Sequence changes in a minibinder against a Pseudonocardia tautomerase family protein

The target was a tautomerase family protein from Pseudonocardia.

Target sequence: MPFYQCTTQAGLLTDGQKADLAREITRIHCAATGAPESFVTVSYHEVSPADLYVAGEPSSASRITGLIRAGRPESVTLELLTGISHAWTTVTGRPESDIACFLQEIDARHVMEGGRVLPRPGEEQRWLAHQN

Starting minibinder sequence: SEEEAALLLVKMMREEMSLLVEKTKDLPEKERNKIYREARKEFREMWEKNKGDSEEAKKEFEDFMFLIKLVFS

Predicted starting complex, target first:
Amino acid sequence: MPFYQCTTQAGLLTDGQKADLAREITRIHCAATGAPESFVTVSYHEVSPADLYVAGEPSSASRITGLIRAGRPESVTLELLTGISHAWTTVTGRPESDIACFLQEIDARHVMEGGRVLPRPGEEQRWLAHQN
Amino acid sequence: SEEEAALLLVKMMREEMSLLVEKTKDLPEKERNKIYREARKEFREMWEKNKGDSEEAKKEFEDFMFLIKLVFS
Repeated sequence: MPFYQCTTQAGLLTDGQKADLAREITRIHCAATGAPESFVTVSYHEVSPADLYVAGEPSSASRITGLIRAGRPESVTLELLTGISHAWTTVTGRPESDIACFLQEIDARHVMEGGRVLPRPGEEQRWLAHQN
Repeated sequence: SEEEAALLLVKMMREEMSLLVEKTKDLPEKERNKIYREARKEFREMWEKNKGDSEEAKKEFEDFMFLIKLVFS
């Protein structure tokens, strides 16, 4: 279910860097949560230099937003934020001051995958029993 | 029949998974999900050894395998 969205200036990342970063985000998410890799989505939104502002000025900064299932301990979200920020700097060679990472938690009952609304933590047995 | 045996196998796997989910509900997510990943792998192996040619049974097995992944996603 997790969906990571990377906003960056067009041309800042090569196709190879995009592939490397997407693999690292997937690895980090699965290590922190135990989730299967097949459900981790990473996308890139490239913008022109005129379309991103920081402090009211055009900026070459990058932003990573992760949409994840709610109900994990704060230690897990810290592991995700720290790991993803470091992976970005490692892949790009750019300073951490150029990246901000965000996590947005969503109720599992607001997520549909493969035509199935997901179970909340603790509802898995009941949810499995009601699937055909 | 071969189809009936394959459908029964899937039903047994569902029952085993339901019991496993209940037994593991209080474990940390990482530990629980590792157990589910290993169980899913064992279900795949058991299916491959005992499967017939039934399209219906295969569809139910693959749906069950997908449902397990959703549990630990």

All structures and outcomes described here were predicted by computation, and none was verified by measurement.

1. V21L, in the binder's first helix, left the predicted hold on the target tighter than that of the starting design. The start had no reliable bound arrangement, whereas the mutant placed L21 against target E124, Q125 and L128. Leucine reaches farther than valine and suits a helix better, and either property may have helped. This mutant became the working design.

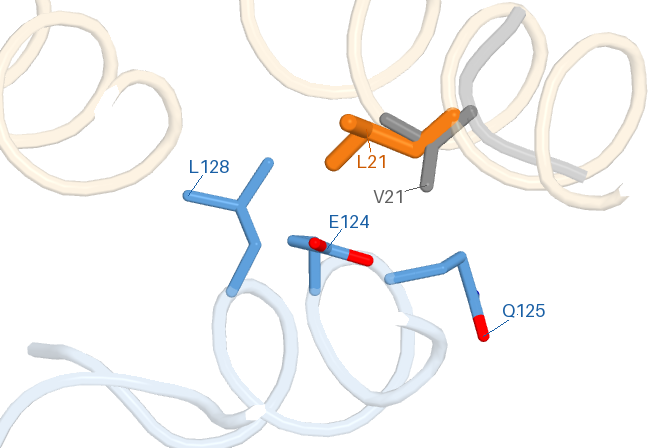
Binder change V21L beside target E124, Q125 and L128, with the old side chain gray, the new one orange and target residues blue. Each close-up shows one of several predicted models, with close polar atoms joined by dashes; the description keeps to bonds found in a majority of the models.

2. N33R, in the second helix, gave what was likely a poorer binder than the working design. Both side chains hydrogen-bonded to the backbone of target T33 and touched target G34, but arginine brought a positive charge near target R69 and R72. Repulsion was a plausible cause, even though binder R32 no longer sat close to target R69. The binder kept N33.

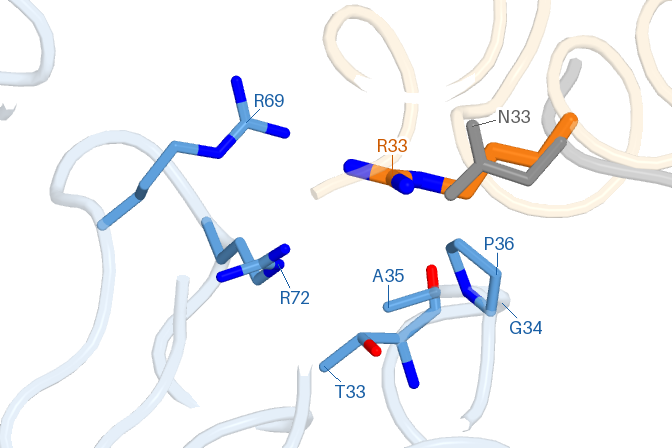
Binder change N33R with target T33, G34, A35, P36, R69 and R72.

3. Carrying V71K in its third helix, the binder was predicted to attach far less firmly. Valine had rested against target E124 and W127, and with lysine the binder could not be placed reliably. The cost of burying a charge beside the tryptophan probably outweighed any attraction to the glutamate. The change was dropped.

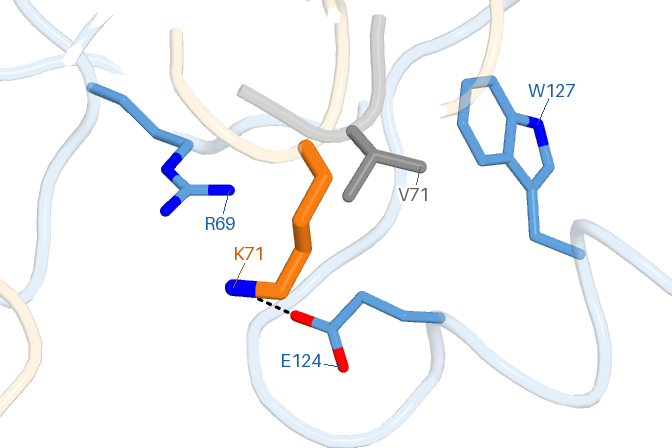
Binder change V71K with target R69, E124 and W127.

4. For the binder carrying R37M in the second helix, the modelled association was disfavored relative to the working design. Arginine had donated a hydrogen bond to the backbone of target G34; methionine, unable to do so, lay against target P36. Neither that contact nor a new hydrogen bond from binder S73 to target E113 seemed to repay the loss, and R37 stayed.

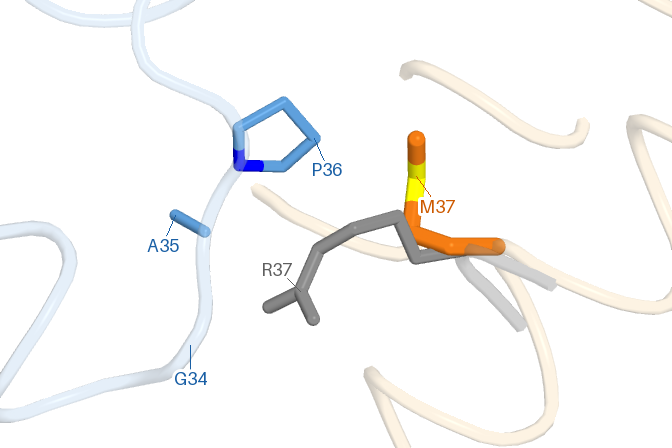
Binder change R37M with target G34, A35 and P36.

5. With K69D+V71K+F72L, all in the third helix, the binder was expected to grip the target far worse. Binder K69 had touched target F39, V71 had met target E124 and W127, and F72 had covered target A35, P36 and F39. The mutant had no dependable placement and was discarded. V71K alone had done similar damage, so the other changes could not be judged.

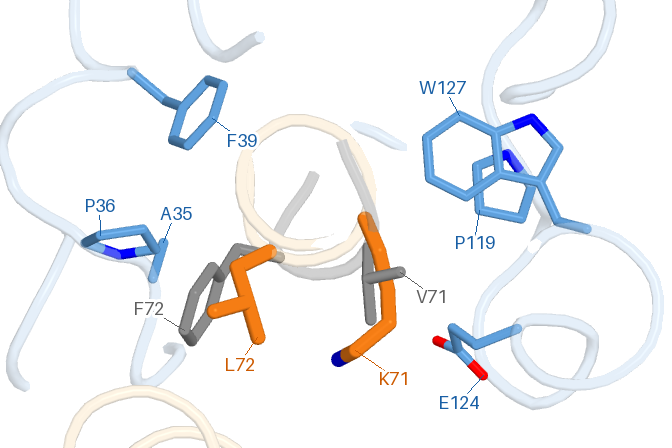
Binder changes V71K+F72L with target A35, P36, F39, P119, E124 and W127.

6. For F66N, in the third helix, computed binding was lower. The phenylalanine ring had lain against target E113 and G114, while the smaller, polar asparagine found no lasting partner. Binder F72 also lost touch with target P36. Binder R37 picked up that proline and binder R40 formed a salt bridge with target E37, but these apparently did not replace the lost packing. F66 was retained.

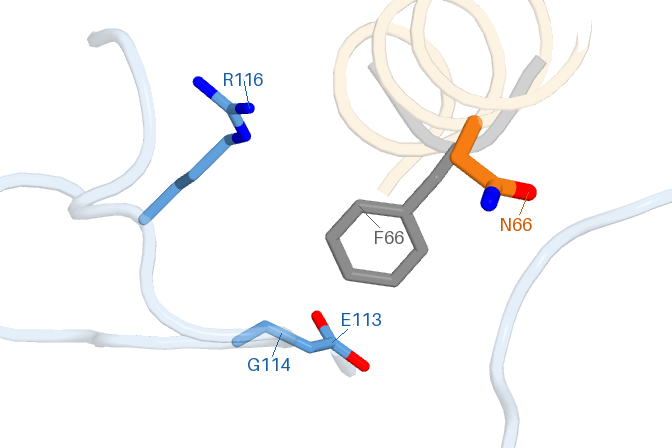
Binder change F66N with target E113, G114 and R116.

7. M17N+L67F left the predicted hold looser than that of the working design. In the first helix, M17 had touched target L128; in the third, L67 had fitted against target R116, W127, L128 and Q131. The mutant's position on the target was uncertain. Added polarity at 17 or crowding at 67 could have been responsible, and neither change was kept.

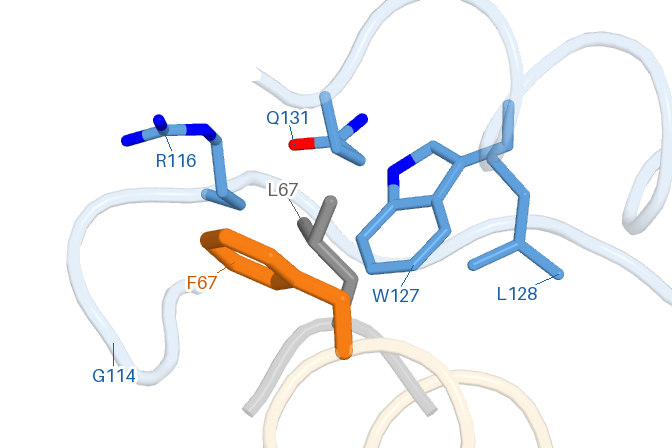
Binder change L67F with target G114, R116, W127, L128 and Q131.

8. S18E, in the first helix, gave a binder predicted to be about on par with the working design. Serine had hydrogen-bonded to target Q125, whereas glutamate lay along target L128 and A129. Trading a polar bond for surface contact appeared to be an even exchange, and the working design stayed as it was.

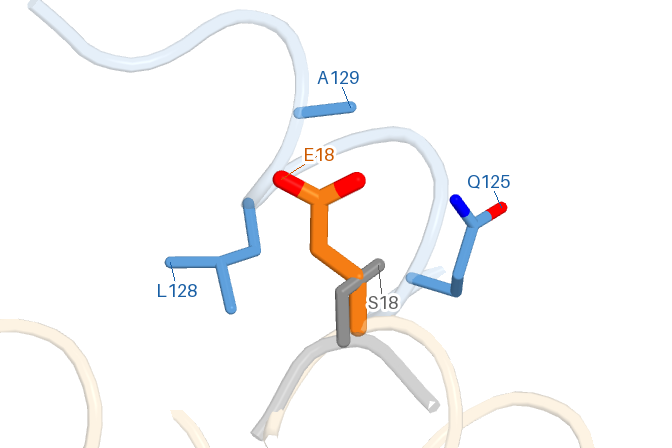
Binder change S18E with target Q125, L128 and A129.

9. Carrying V71L+F72M in the third helix, the binder was predicted to attach far more firmly. L71 met target E124 and W127, as valine had, while M72 touched target P36 without phenylalanine's contacts to A35 and F39. Binder N33 gained a hydrogen bond to the backbone of target G34, and binder K69 reached target P36. Binder R32 no longer lay near the like charge of target R69, and binder S73 left target M1. The pair may have let the helix seat better, though neither change could be credited alone. Both entered the working design.

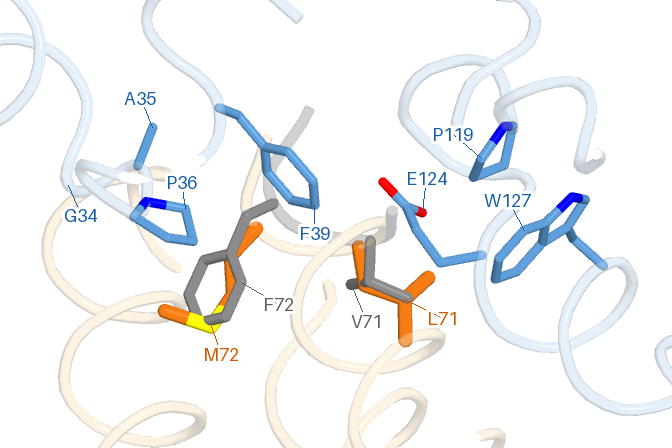
Binder changes V71L+F72M with target G34, A35, P36, F39, P119, E124 and W127.

10. For the binder carrying M72L, the computed association was strongly disfavored. Leucine still touched target P36, but binder N33 lost its bond to target G34, binder F66 lost target F39, and binder K69 lost target P36. Flexible, unbranched methionine perhaps fitted this target loop in a way that branched leucine could not, allowing its neighbors to settle. M72 remained.

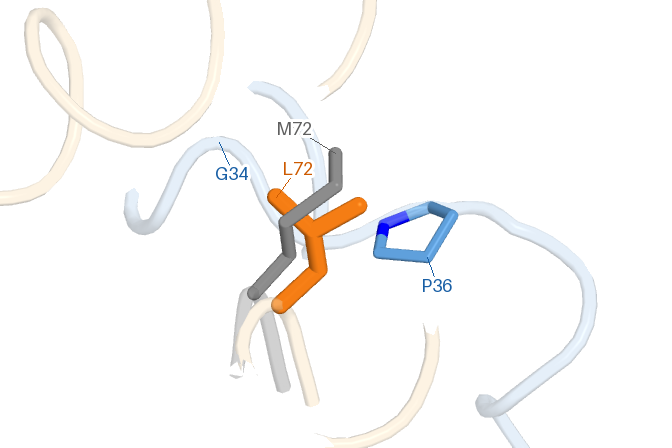
Binder change M72L with target G34 and P36.

11. With E15K, in the first helix, the binder was expected to grip about the same. Neither side chain made lasting contact with the target, which probably explained why reversing the charge mattered little. Binder K30 lost its contact with target A32, and binder N33 its bond to target G34, at no evident cost. The change was not adopted.

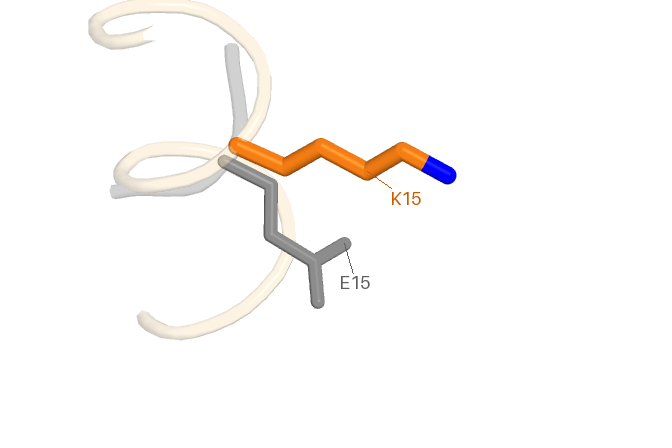
Binder change E15K, with no target residue near enough to be drawn.

12. For M17L+S18M+E60A, predicted binding was higher. L17 preserved the contact with target L128, and M18 replaced serine's hydrogen bonding to target Q125 with packing across target Q125, L128 and A129. Position 60, in the third helix, had no steady partner before or after. Binder E22 gained a hydrogen bond to target Q125, while binder L67 lost target L128 and binder R32 again approached target R69. Broader coverage of the target helix may have helped, but no change was tested separately. All three were carried forward.

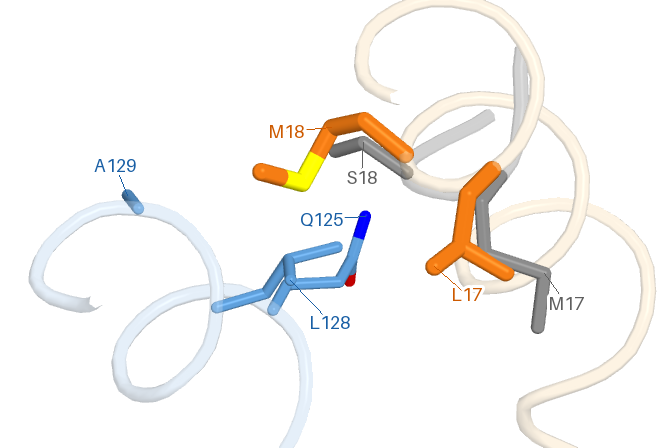
Binder changes M17L+S18M with target Q125, L128 and A129.

13. S73N, at the binder's C-terminus, left the modelled hold tighter. Serine had touched target F39 and made a backbone hydrogen bond with target R69. Asparagine preserved both, added contact with target M1 and L118, and hydrogen-bonded to the backbone of that methionine. Its longer amide side chain seemed to reach partners that serine could not, and N73 joined the working design.

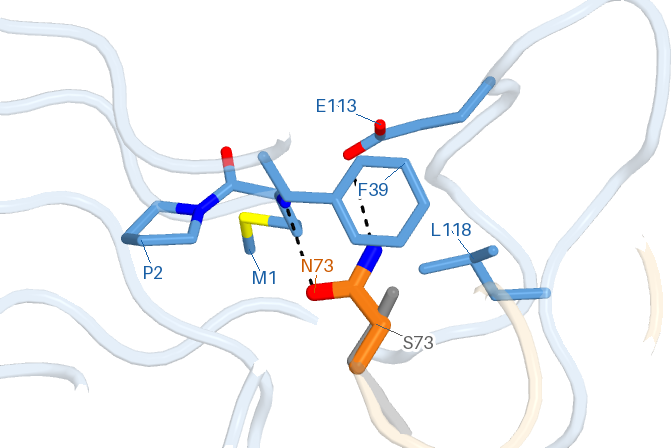
Binder change S73N with target M1, P2, F39, E113 and L118.

14. R32E, in the second helix, gave what was predicted to be a poorer binder. Arginine had sat near the like charge of target R69 but also formed a salt bridge with target E124, which glutamate would instead repel. Binder F66 lost target F39, binder K69 lost target P36, and binder N73 lost its bond to target M1. New contacts from binder R14, K69 and N73 to target N132, S38 and R69, respectively, apparently fell short. The salt bridge seemed worth the nearby positive charge, and R32 stayed.

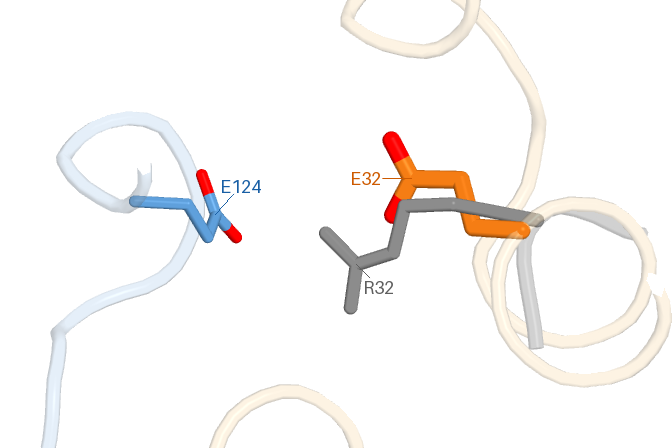
Binder change R32E with target E124.

15. Carrying M18E+F66K+M72L, the binder was expected to attach far less firmly. M18 had covered target Q125, L128 and A129, F66 had met target F39, E113 and G114, and M72 had touched target P36. No trustworthy complex emerged, and the mutant was set aside. M72L had already been very costly alone, so any further harm from the new charges was unclear.

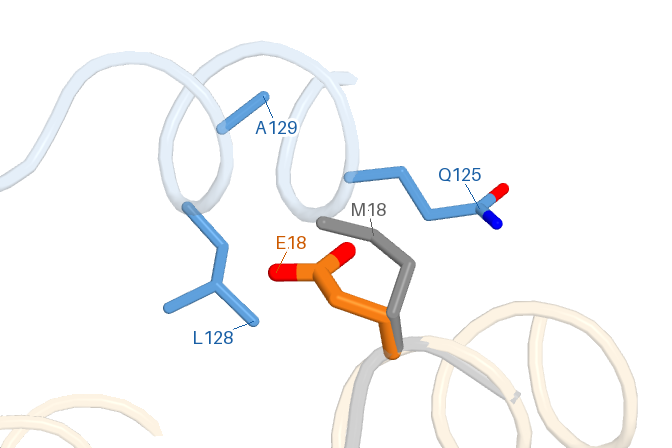
Binder change M18E with target Q125, L128 and A129, the mutant overlaid on the earlier design's pose.

16. For the binder carrying L21M+L67M, the predicted association was disfavored. M21 touched target E124, Q125 and L128 as leucine had, and M67 added target L128 to the existing contacts with R116, W127 and Q131. Binder M18 gained a backbone hydrogen bond with target Q125 but lost target A129. Such similar contacts did not explain the decline. Both leucines were kept.

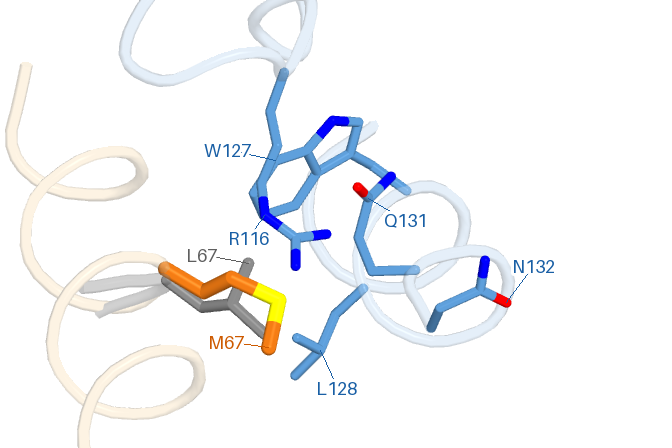
Binder change L67M with target R116, W127, L128, Q131 and N132.

17. With R14L, in the first helix, the binder was predicted to grip far worse. Arginine had hydrogen-bonded to the backbone of target L128 and Q131, whereas leucine only leaned on target Q125 and L128. Binder M18 lost target Q125 and A129, and binder E22 lost its bond to Q125. These wider losses suggested that R14 held the first helix in register, and it was retained.

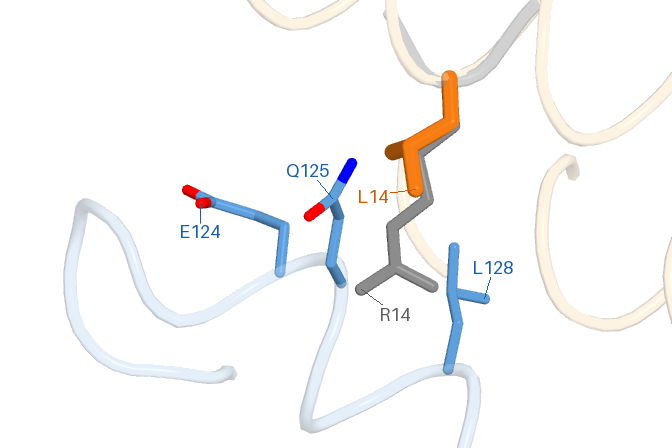
Binder change R14L with target E124, Q125 and L128, the old binder overlaid on the new pose.

18. For K69E, in the third helix, computed binding was about steady. Glutamate, like lysine, lay against target P36 and F39 and hydrogen-bonded to target S38. The site seemed to accept a long side chain with a polar tip of either charge. The working design kept K69.

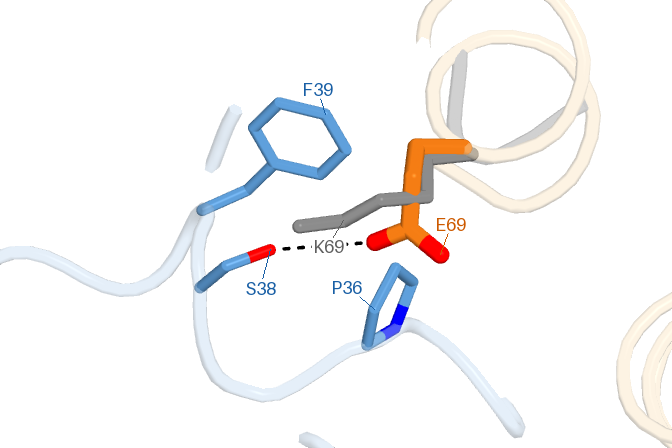
Binder change K69E with target P36, S38 and F39.

19. E29R+R37Q+F66D left the predicted hold far looser. In the second helix, E29 had formed salt bridges with target R69 and R72, and R37 had bonded to the backbone of target G34; binder F66 had covered target F39, E113 and G114. The mutant could not be positioned with confidence and was dropped. Arginine facing arginines and aspartate facing glutamate were both plausible liabilities, but the three changes could not be separated.

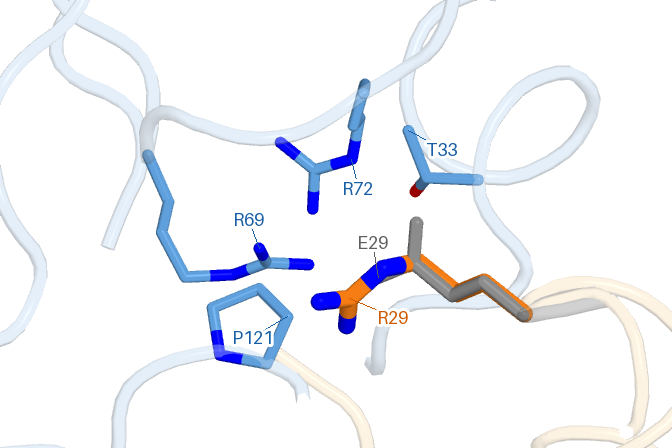
Binder change E29R with target T33, R69, R72 and P121, the mutant overlaid on the earlier design's pose.

The best design overall was mutant 13, which carried M17L+S18M+L21 in the first helix as the result of M17L+S18M+V21L, together with E60A+V71L+F72M+S73N. It was predicted to bind far better than the start, and its interface was modelled with confidence.

Final sequence: SEEEAALLLVKMMREELMLLLEKTKDLPEKERNKIYREARKEFREMWEKNKGDSEEAKKAFEDFMFLIKLLMN

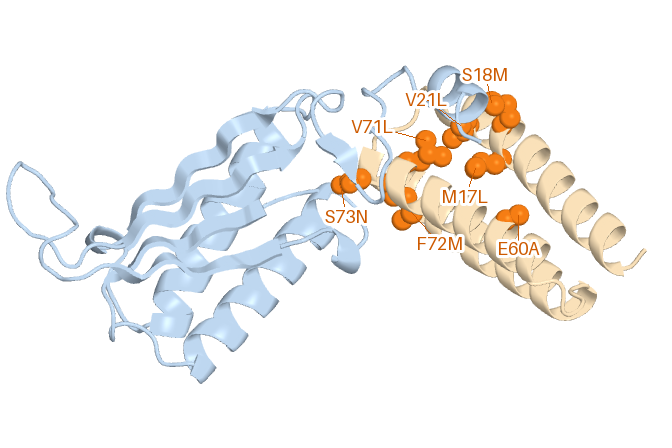
The whole final complex, with the target pale blue, the binder pale orange and side chains that differ from the start as orange spheres.

The predictions favored a binder that covered the target helix around E124, Q125, W127 and L128 with aliphatic side chains: leucine at binder positions 17, 21, 67 and 71, and methionine at 18. Of these, only L21 was introduced on its own. Against the target's loops they favored phenylalanine at 66, methionine at 72 and asparagine at 73. Binder L70, never varied, lay between these regions, touching target F39, E113, R116, L118 and W127.

Around that core, the predictions favored hydrogen-bond donors to the target backbone at binder R14, N33 and R37, and charge pairing from binder R32 to target E124. Binder E29 complemented target R69 and R72, though it was never changed alone. Charge reversal was tolerated at binder positions 15 and 69. The predictions argued against lysine at 71, arginine at 33, glutamate at 32, a small polar residue at 66, leucine in place of M72, and nonpolar replacements for the arginines that bonded to the target backbone.